Q: The target is an adenine methyltransferase from an unclassified Halorubrum, possibly just one domain of it: MGNPTLQSLNEKDVWQTPEWLYSGIAERIGGFDVDPCPGERTSIGEWNYYLSLGMDGTEWPWFGDVWVNPPFSMKDEWVEHAVEQYQHNDDVDRIFLLTPDSTDVKSWFHGDILPNANYVWFGEGRVKFREPETGESAGSPSFGTAVSIFGEIPYDLKVWLSGEGWLATEASVDISDRAYGVTD

The starting minibinder is: QEKRKRNEEIRKIYRELRAPYLAILQLGSESADDPELLDLETIKEMMKDLMDRIDEKLEKLRKKDKKR

Backbone model:
């Protein structure tokens, strides 16, 4: 019998990142070194940790520029791992982390992404995923997408992302005026 | 400058170890095309060896950084 874990994977858990997005980023940063949770037939990184071969991408080493498109059902764990890697693994230069744009989620978005990401990019409209067997668009997804960026990016990538969607960063303000204490 | 130099050393380590990584991918690909050729024990042994070699080279680099 085949691997039960592989056979039990939900089709919705395997998002197919549109090529224009990761290629557009790769073009402007010089490629991705690691994809720790690649799609079955993708090779976005120079090193791709395929689960089908028994490579657990959270246990294999990350380095350089990392592209992360985590399975939907394990998003919390992958976001936490990515933040830990960026904060504590000097081998990692940048992480590009694709998630739903669930800006109201207290745990992984507010707790992990917002305090640590240098930028968050919101795609214009909804990124359409493709059906694995037909290659046809599966229609509009029920949620939008975001790419959280940990690390510095070149100006031409900032320009390109701003043309394809909304590139956000934390405003630089003097919080000691405690506008956060005055505005209630 | 120092981060760029260290980044080059890290990439060199992984480039030196890319051949055994590709060998694992090749063996896994052959197993997918013919399940009777599946050699999970060999794949596991190759993965463990590769991880040990990565850890060894990274540990040496880390010790070099500490000697400053």
């Amino acid at each position: 019998m085949g691997n039960p874990t592989l056979q039990s994977l939900n089709e919705k858990d395997v998002w197919q990142t549109p090529e224009w997005l990761y290629s557009g980023i790769a073009e402007r940063i010089g490629g991705f070194d690691v994809d720790p949770c690649p799609g079955e037939r993708t090779s976005i990184g120079e090193w791709n940790y395929y689960l089908s071969l028994g490579m657990d991408g959270t246990e294999w080493p990350w380095f350089g520029d990392v592209w992360v498109n985590p399975p939907f059902s394990m998003k919390d764990e992958w976001v936490e791992h990515a933040v830990e890697q960026y904060q504590h693994n000097d081998d990692v230069d940048r992480i590009f982390l694709l998630t739903p744009d669930s800006t109201d989620v207290k745990s992984w978005f507010h707790g992990d992404i917002l305090p640590n990401a240098n930028y968050v990019w919101f795609g214009e409209g909804r990124v359409k995923f493709r059906e694995p067997e037909t290659g046809e668009s599966a229609g509009s997804p029920s949620f939008g997408t975001a790419v959280s960026i940990f690390g510095e990016i070149p100006y031409d990538l900032k320009v390109w992302l701003s043309g394809e969607g909304w590139l956000a960063t934390e405003a630089s303000v003097d919080i000691s005026d405690r506008a956060y204490g005055v505005t209630d | 400058q120092e981060k760029r130099k260290r980044n080059e050393e890290i990439r060199k380590i992984y480039r030196e170890l890319r051949a055994p990584y590709l060998a694992i991918l090749q063996l896994g690909s052959e197993s997918a095309d013919d399940p009777e050729l599946l050699d999970l024990e060999t794949i596991k042994e190759m993965m463990k060896d590769l991880m040990d070699r990565i850890d060894e080279k990274l540990e040496k680099l880390r010790k070099k950084d500490k000697k400053r």

A: Every structure and outcome here is computed rather than measured, with each effect judged at the predicted interface.

Q: The first candidate combines L17->F and L25->K in the binder's first helix. L17 grazes target W47, and L25 rests against target Y50. What happens?

A: The pair is predicted to be severely damaging, and the binder has no reliable placement on the target. Extra bulk at 17 or a charge replacing the hydrophobic contact at 25 could be responsible. The starting design remains the template.

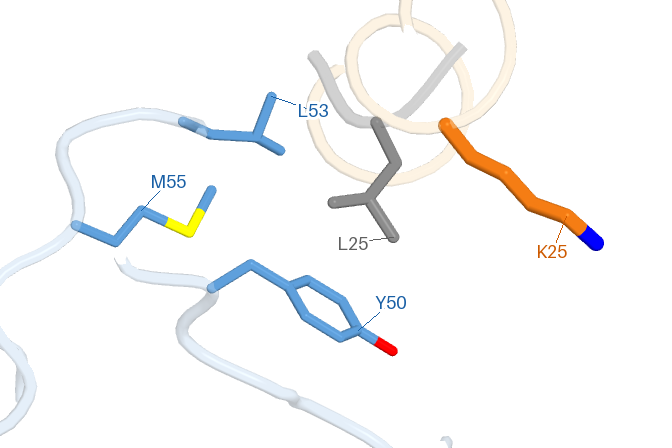
L25->K is overlaid on the earlier pose near target Y50, L53 and M55, with the old side chain gray, the new one orange and target residues blue. The close-ups each come from a single predicted structure, whose polar contacts are dashed; the text follows the consensus of the predictions, so the two can differ.

Q: Binder I10, in the same helix, sits against target F63 and D91. What about I10->H?

A: Predicted binding is reduced, so the template stays. Histidine hydrogen-bonds to D91 but leaves F63, and binder R6 loses its salt bridge to D91. The new polar bond apparently does not repay those losses.

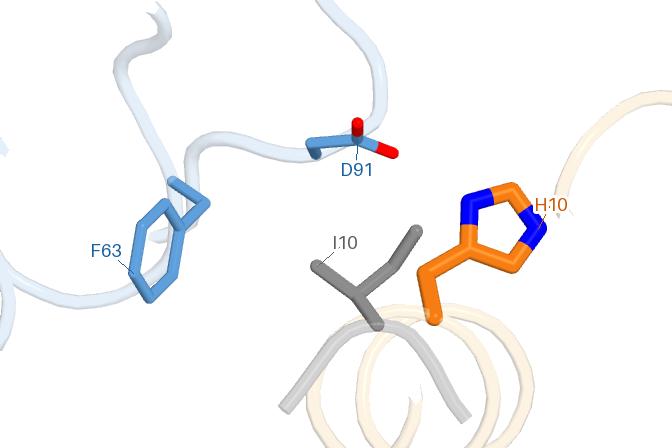
I10->H is shown with target F63 and D91.

Q: And I10->V, at that same spot by target F63 and D91?

A: It comes out ahead in the prediction and becomes the template. Valine keeps the D91 contact, though not F63. Binder K3 now meets target D90, and binder N7 hydrogen-bonds to the D90 backbone. A smaller branched side chain may let the helix settle closer to this loop, even though binder R4 ends up near the like-charged target R94.

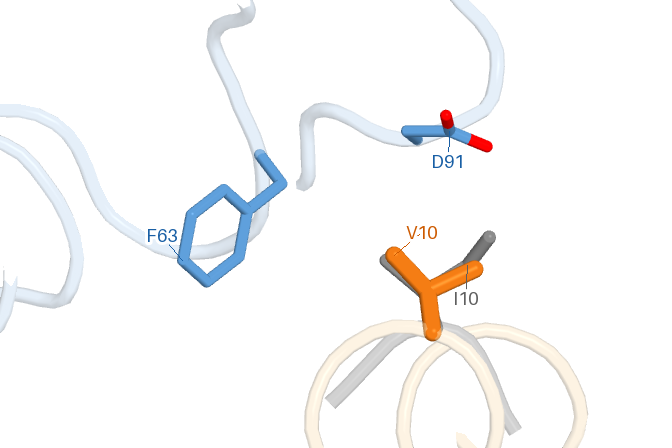
I10->V is shown with target F63 and D91.

Q: Next are Y21->I and I54->L. Binder Y21 lies on target W47 and M55 and hydrogen-bonds to the backbone of target N48. I54, in the second helix, also touches W47.

A: This is a far poorer predicted binder, with no dependable docking arrangement, and it is dropped. Isoleucine has neither tyrosine's ring nor its hydroxyl, which is a plausible cause, though the change at 54 may contribute.

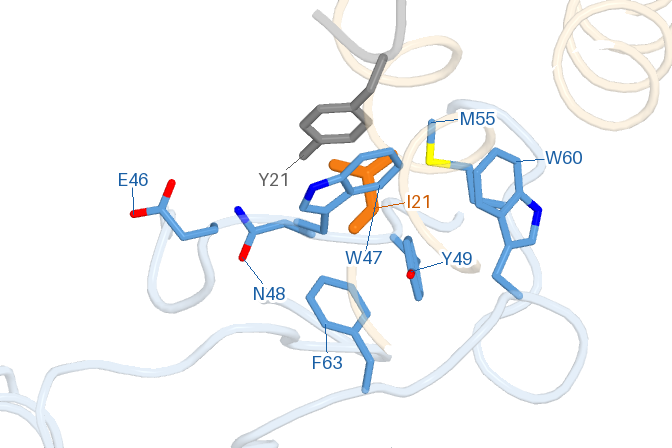
Y21->I is overlaid on the earlier pose near target W47, N48, M55 and their neighbors.

Q: What about Y14->W with Y21->K? Binder Y14 nestles against target W47, P61 and F63, while Y21 spans target W47, N48 and M55.

A: Predicted binding falls sharply and the pose is uncertain, so neither mutation is kept. Tryptophan may crowd its site, and lysine is a poor substitute for an aromatic ring. Both candidates lacking Y21 fare badly, suggesting that it matters, but each carries a second mutation.

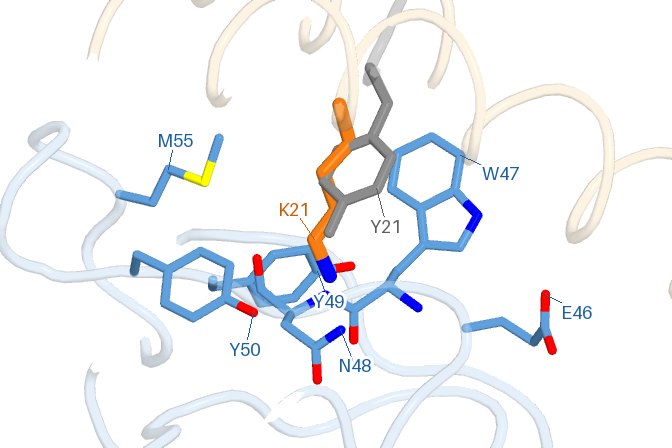
Y21->K is overlaid on the earlier pose near target W47, N48, M55 and their neighbors.

Q: Binder R11 forms salt bridges with target D33, D65 and D93. What does R11->I do?

A: It is predicted to be damaging, and R11 stays. Isoleucine only rests against target G64. The acidic cluster probably needs a long, positively charged partner.

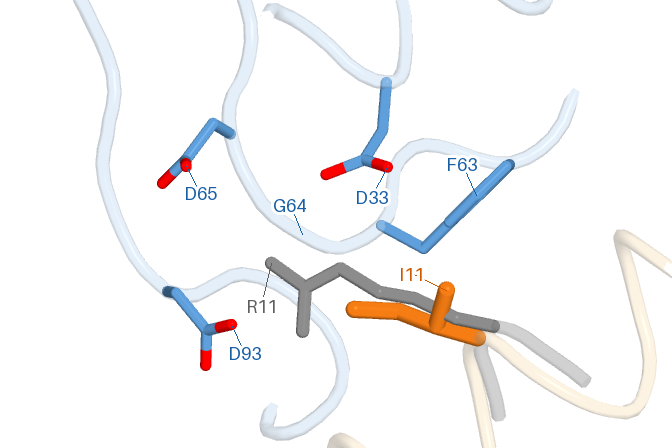
R11->I is shown with target D33, F63, G64, D65 and D93.

Q: Binder L58, in the second helix, just brushes target D91. How does L58->I fare?

A: Predicted binding is essentially unchanged, and the template keeps leucine. Isoleucine makes the same glancing contact, so the difference in branching seems to matter little.

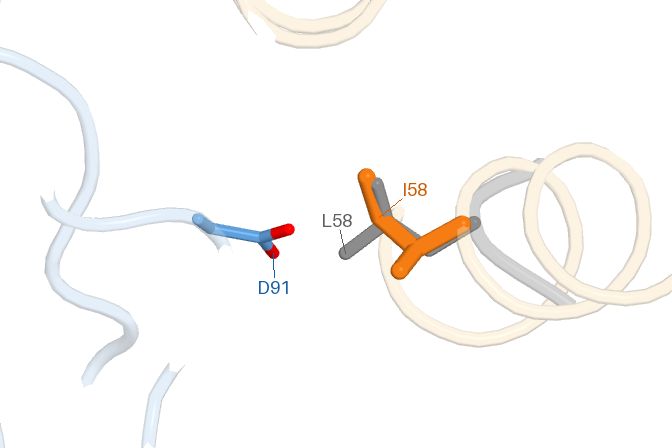
L58->I is shown with target D91.

Q: Now R11->A with L17->E. Binder R11 pairs with target D33, D65 and D93, and L17 lies against target W47.

A: This candidate comes out far behind in the prediction, without a trustworthy pose, and is set aside. Alanine cannot form salt bridges, while glutamate brings negative charge to a hydrophobic contact on an acidic target. Both are plausible liabilities, and their shares cannot be separated.

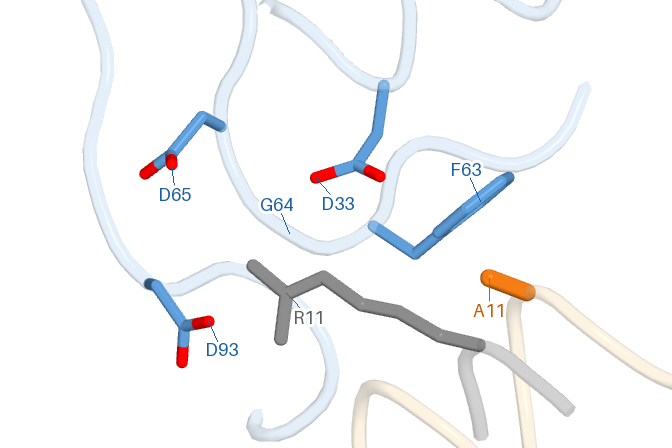
R11->A is shown with target D33, F63, G64, D65 and D93.

Q: What about V10->L with L58->Y? Binder V10 contacts target D91, which L58 only skims.

A: Predicted binding is greatly reduced, so the template holds. Leucine still touches D91, and tyrosine hydrogen-bonds to it and reaches target P61. However, binder R11 loses its salt bridge to target D65, and binder N7 its bond to the target D90 backbone. Enlarging both residues near D91 may push the binder out of position.

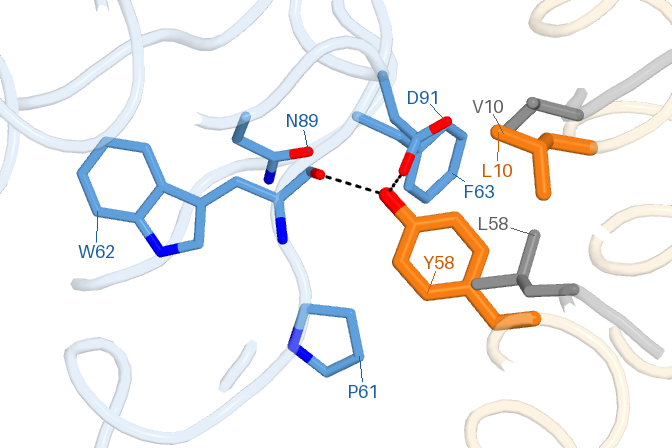
L58->Y and V10->L are shown with target P61, W62, F63, N89 and D91.

Q: Next come K3->N and M51->V. Binder K3 touches target D90 and hydrogen-bonds to the backbone of target V92. M51, in the second helix, lies on target W60 and P61.

A: The result is a poorer predicted binder, and it is not adopted. Asparagine only grazes target D93. Valine retains W60 and P61, although binder L50 leaves W60. Losing lysine's reach and charge may be the cost, but this pair does not isolate it.

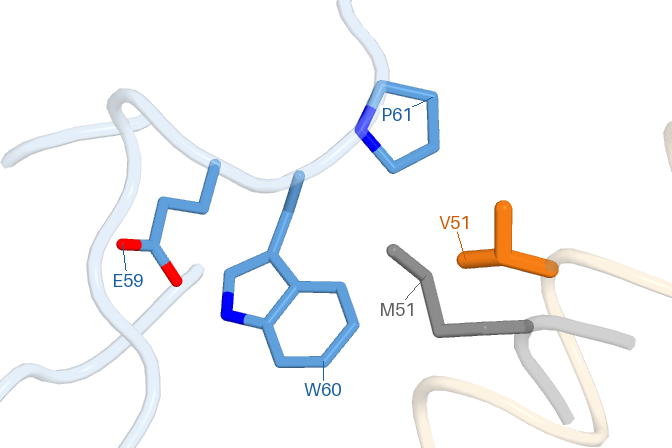
M51->V is shown with target E59, W60 and P61.

Q: And K3->E alone, replacing the lysine beside target D90 and V92?

A: That is predicted to be damaging, so K3 remains. Glutamate makes no lasting target contact. Repulsion from the aspartate-rich loop is a likely reason, and both replacements at 3 are consistent with a preference for positive charge.

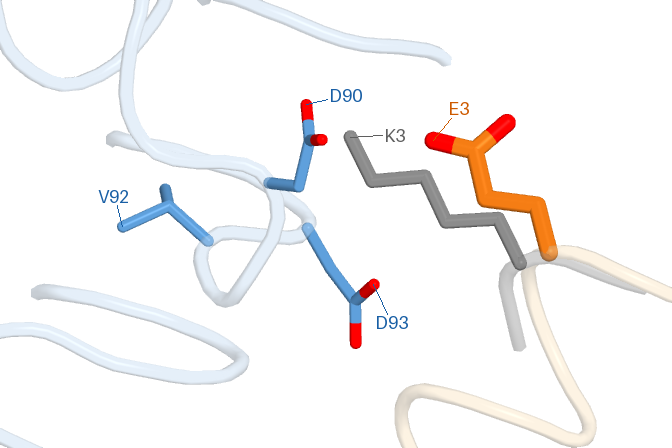
K3->E is shown with target D90, V92 and D93.

Q: What of N7->H with L40->I? Binder N7 hydrogen-bonds to target D93 and the backbones of target D90 and D91. L40, in the second helix, has no persistent target contact.

A: The pair comes out behind in the prediction and is discarded. Histidine keeps the bonds to D90 and D93 but loses D91, and isoleucine brushes target S52 and L53. Binder Y14 also slips off target P61. The ring at 7 may fit less well, though either mutation could be responsible.

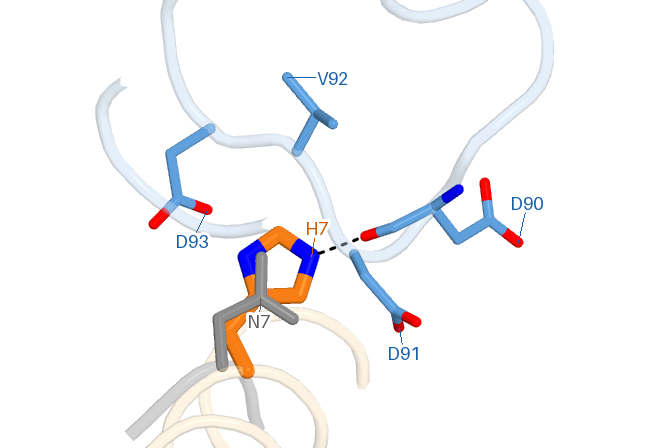
N7->H is shown with target D90, D91, V92 and D93.

Q: Consider R4->A with L50->F. Binder R4 lies close to the like-charged target R94, and L50, in the second helix, sits against target W47 and W60.

A: Predicted binding is much reduced, leaving the template as it is. Alanine removes the unfavorable charge pairing and makes no stable contact. Phenylalanine keeps W47 but trades W60 for target P61, while binder K3 and N7 lose contacts with target D90. The larger ring may shift the binder, though R4 could have a role that its contacts do not reveal.

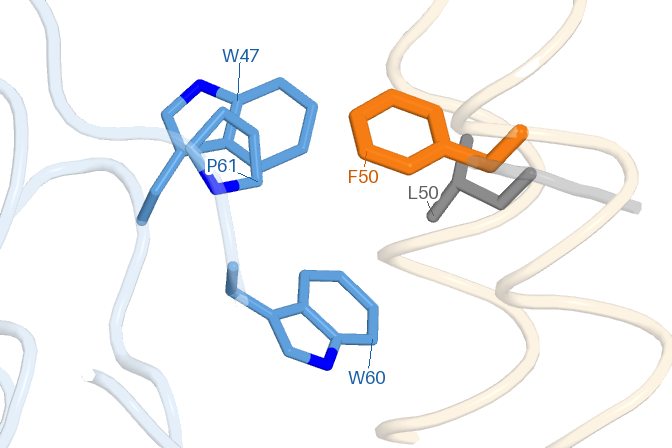
L50->F is shown with target W47, W60 and P61.

Q: Binder L38, in the loop between the helices, only grazes target S52. What about L38->T?

A: It is predicted to be tolerated, with no real gain, so L38 stays. Threonine loses that faint contact, suggesting that it contributes little.

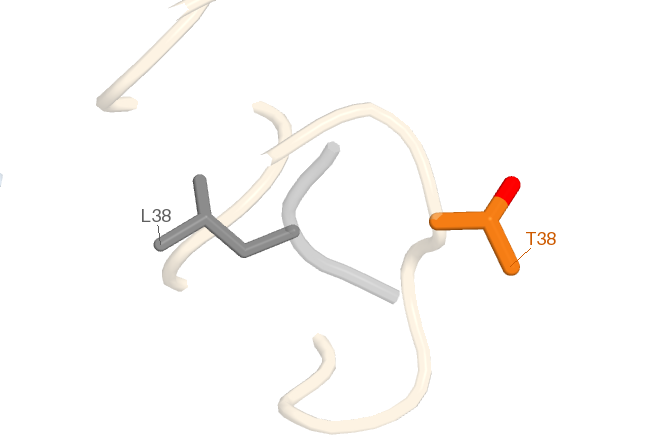
L38->T is shown with the old binder overlaid on the new pose and no target residue near enough to draw.

Q: How about Y14->F with M51->K? Binder Y14 contacts target W47, P61 and F63, and M51 contacts target W60 and P61.

A: Together they are predicted to be advantageous, and this candidate becomes the template. Phenylalanine keeps the same partners, so the hydroxyl looks dispensable. Lysine lies along W60 and reaches target E59, where its charge may help, although no salt bridge appears. Binder R18 gains target W47 and binder K44 gains target L53 and G54, while contacts with target D90 fade. Neither mutation can be credited alone.

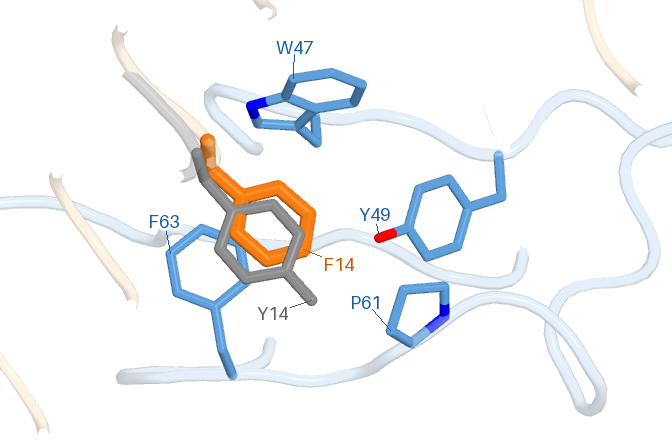
Y14->F is shown with target W47, Y49, P61 and F63.

Q: In this template, binder N7 hydrogen-bonds to target D93. What does N7->K do?

A: Predicted binding is about the same, and asparagine is retained. Lysine forms a salt bridge with D93, apparently exchanging one useful polar interaction for another of similar value.

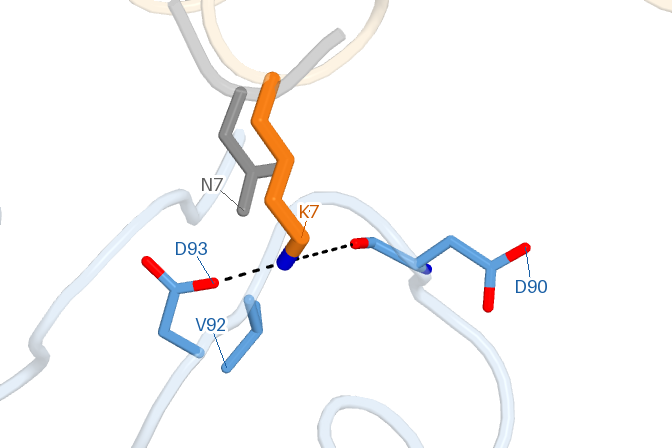
N7->K is shown with target D90, V92 and D93.

Q: Binder R18 rests on target E46 and W47 and hydrogen-bonds to the E46 backbone. And R18->K?

A: The swap is predicted to be tolerated, without displacing the template. Lysine keeps the backbone bond and the W47 contact and adds a salt bridge to E46. Either long, basic side chain seems to serve.

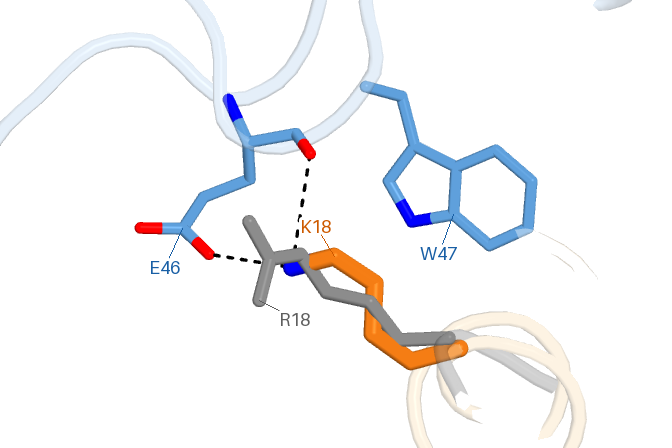
R18->K is shown with target E46 and W47.

Q: Which design is best overall?

A: The template carrying I10->V, Y14->F and M51->K is a far better predicted binder than the start, and its modelled interface is confident. Its sequence is: QEKRKRNEEVRKIFRELRAPYLAILQLGSESADDPELLDLETIKEMMKDLKDRIDEKLEKLRKKDKKR

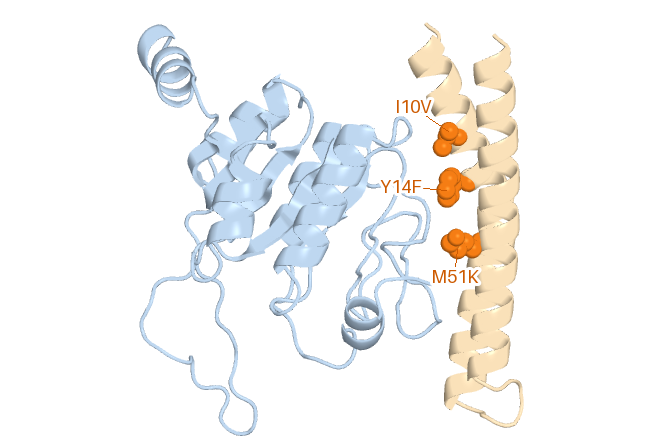
The whole final complex is shown with the target pale blue, the binder pale orange and the side chains that differ from the start as orange spheres.

Q: What does this target want from a binder?

A: The predictions favor hydrophobic cover over the patch formed by target W47, M55, W60, P61 and F63. Binder F14 and Y21 supply aromatic rings, with Y21 also bonding to the target N48 backbone. Binder L17, M47, L50 and I54 add aliphatic packing, L25 covers target Y50, and K51 lies along target W60 and E59. At binder position 10, beside target F63 and D91 in the final design, small, branched valine does best of the residues tried.

Around that patch, the predictions favor basic or hydrogen-bonding partners for the target's acids. Binder R11 pairs with target D33 and D93, and binder R6 and R62 with target D91. Binder position 7 accepts asparagine or lysine facing target D93, and position 18 accepts arginine or lysine at target E46.

They argue against removing R11, placing glutamate at binder position 3 or putting histidine at 10. Replacing Y21, adding charge at 17 or 25, and adding bulk at 14, 17, 50 or 58 also look risky, though that evidence comes only from paired mutations.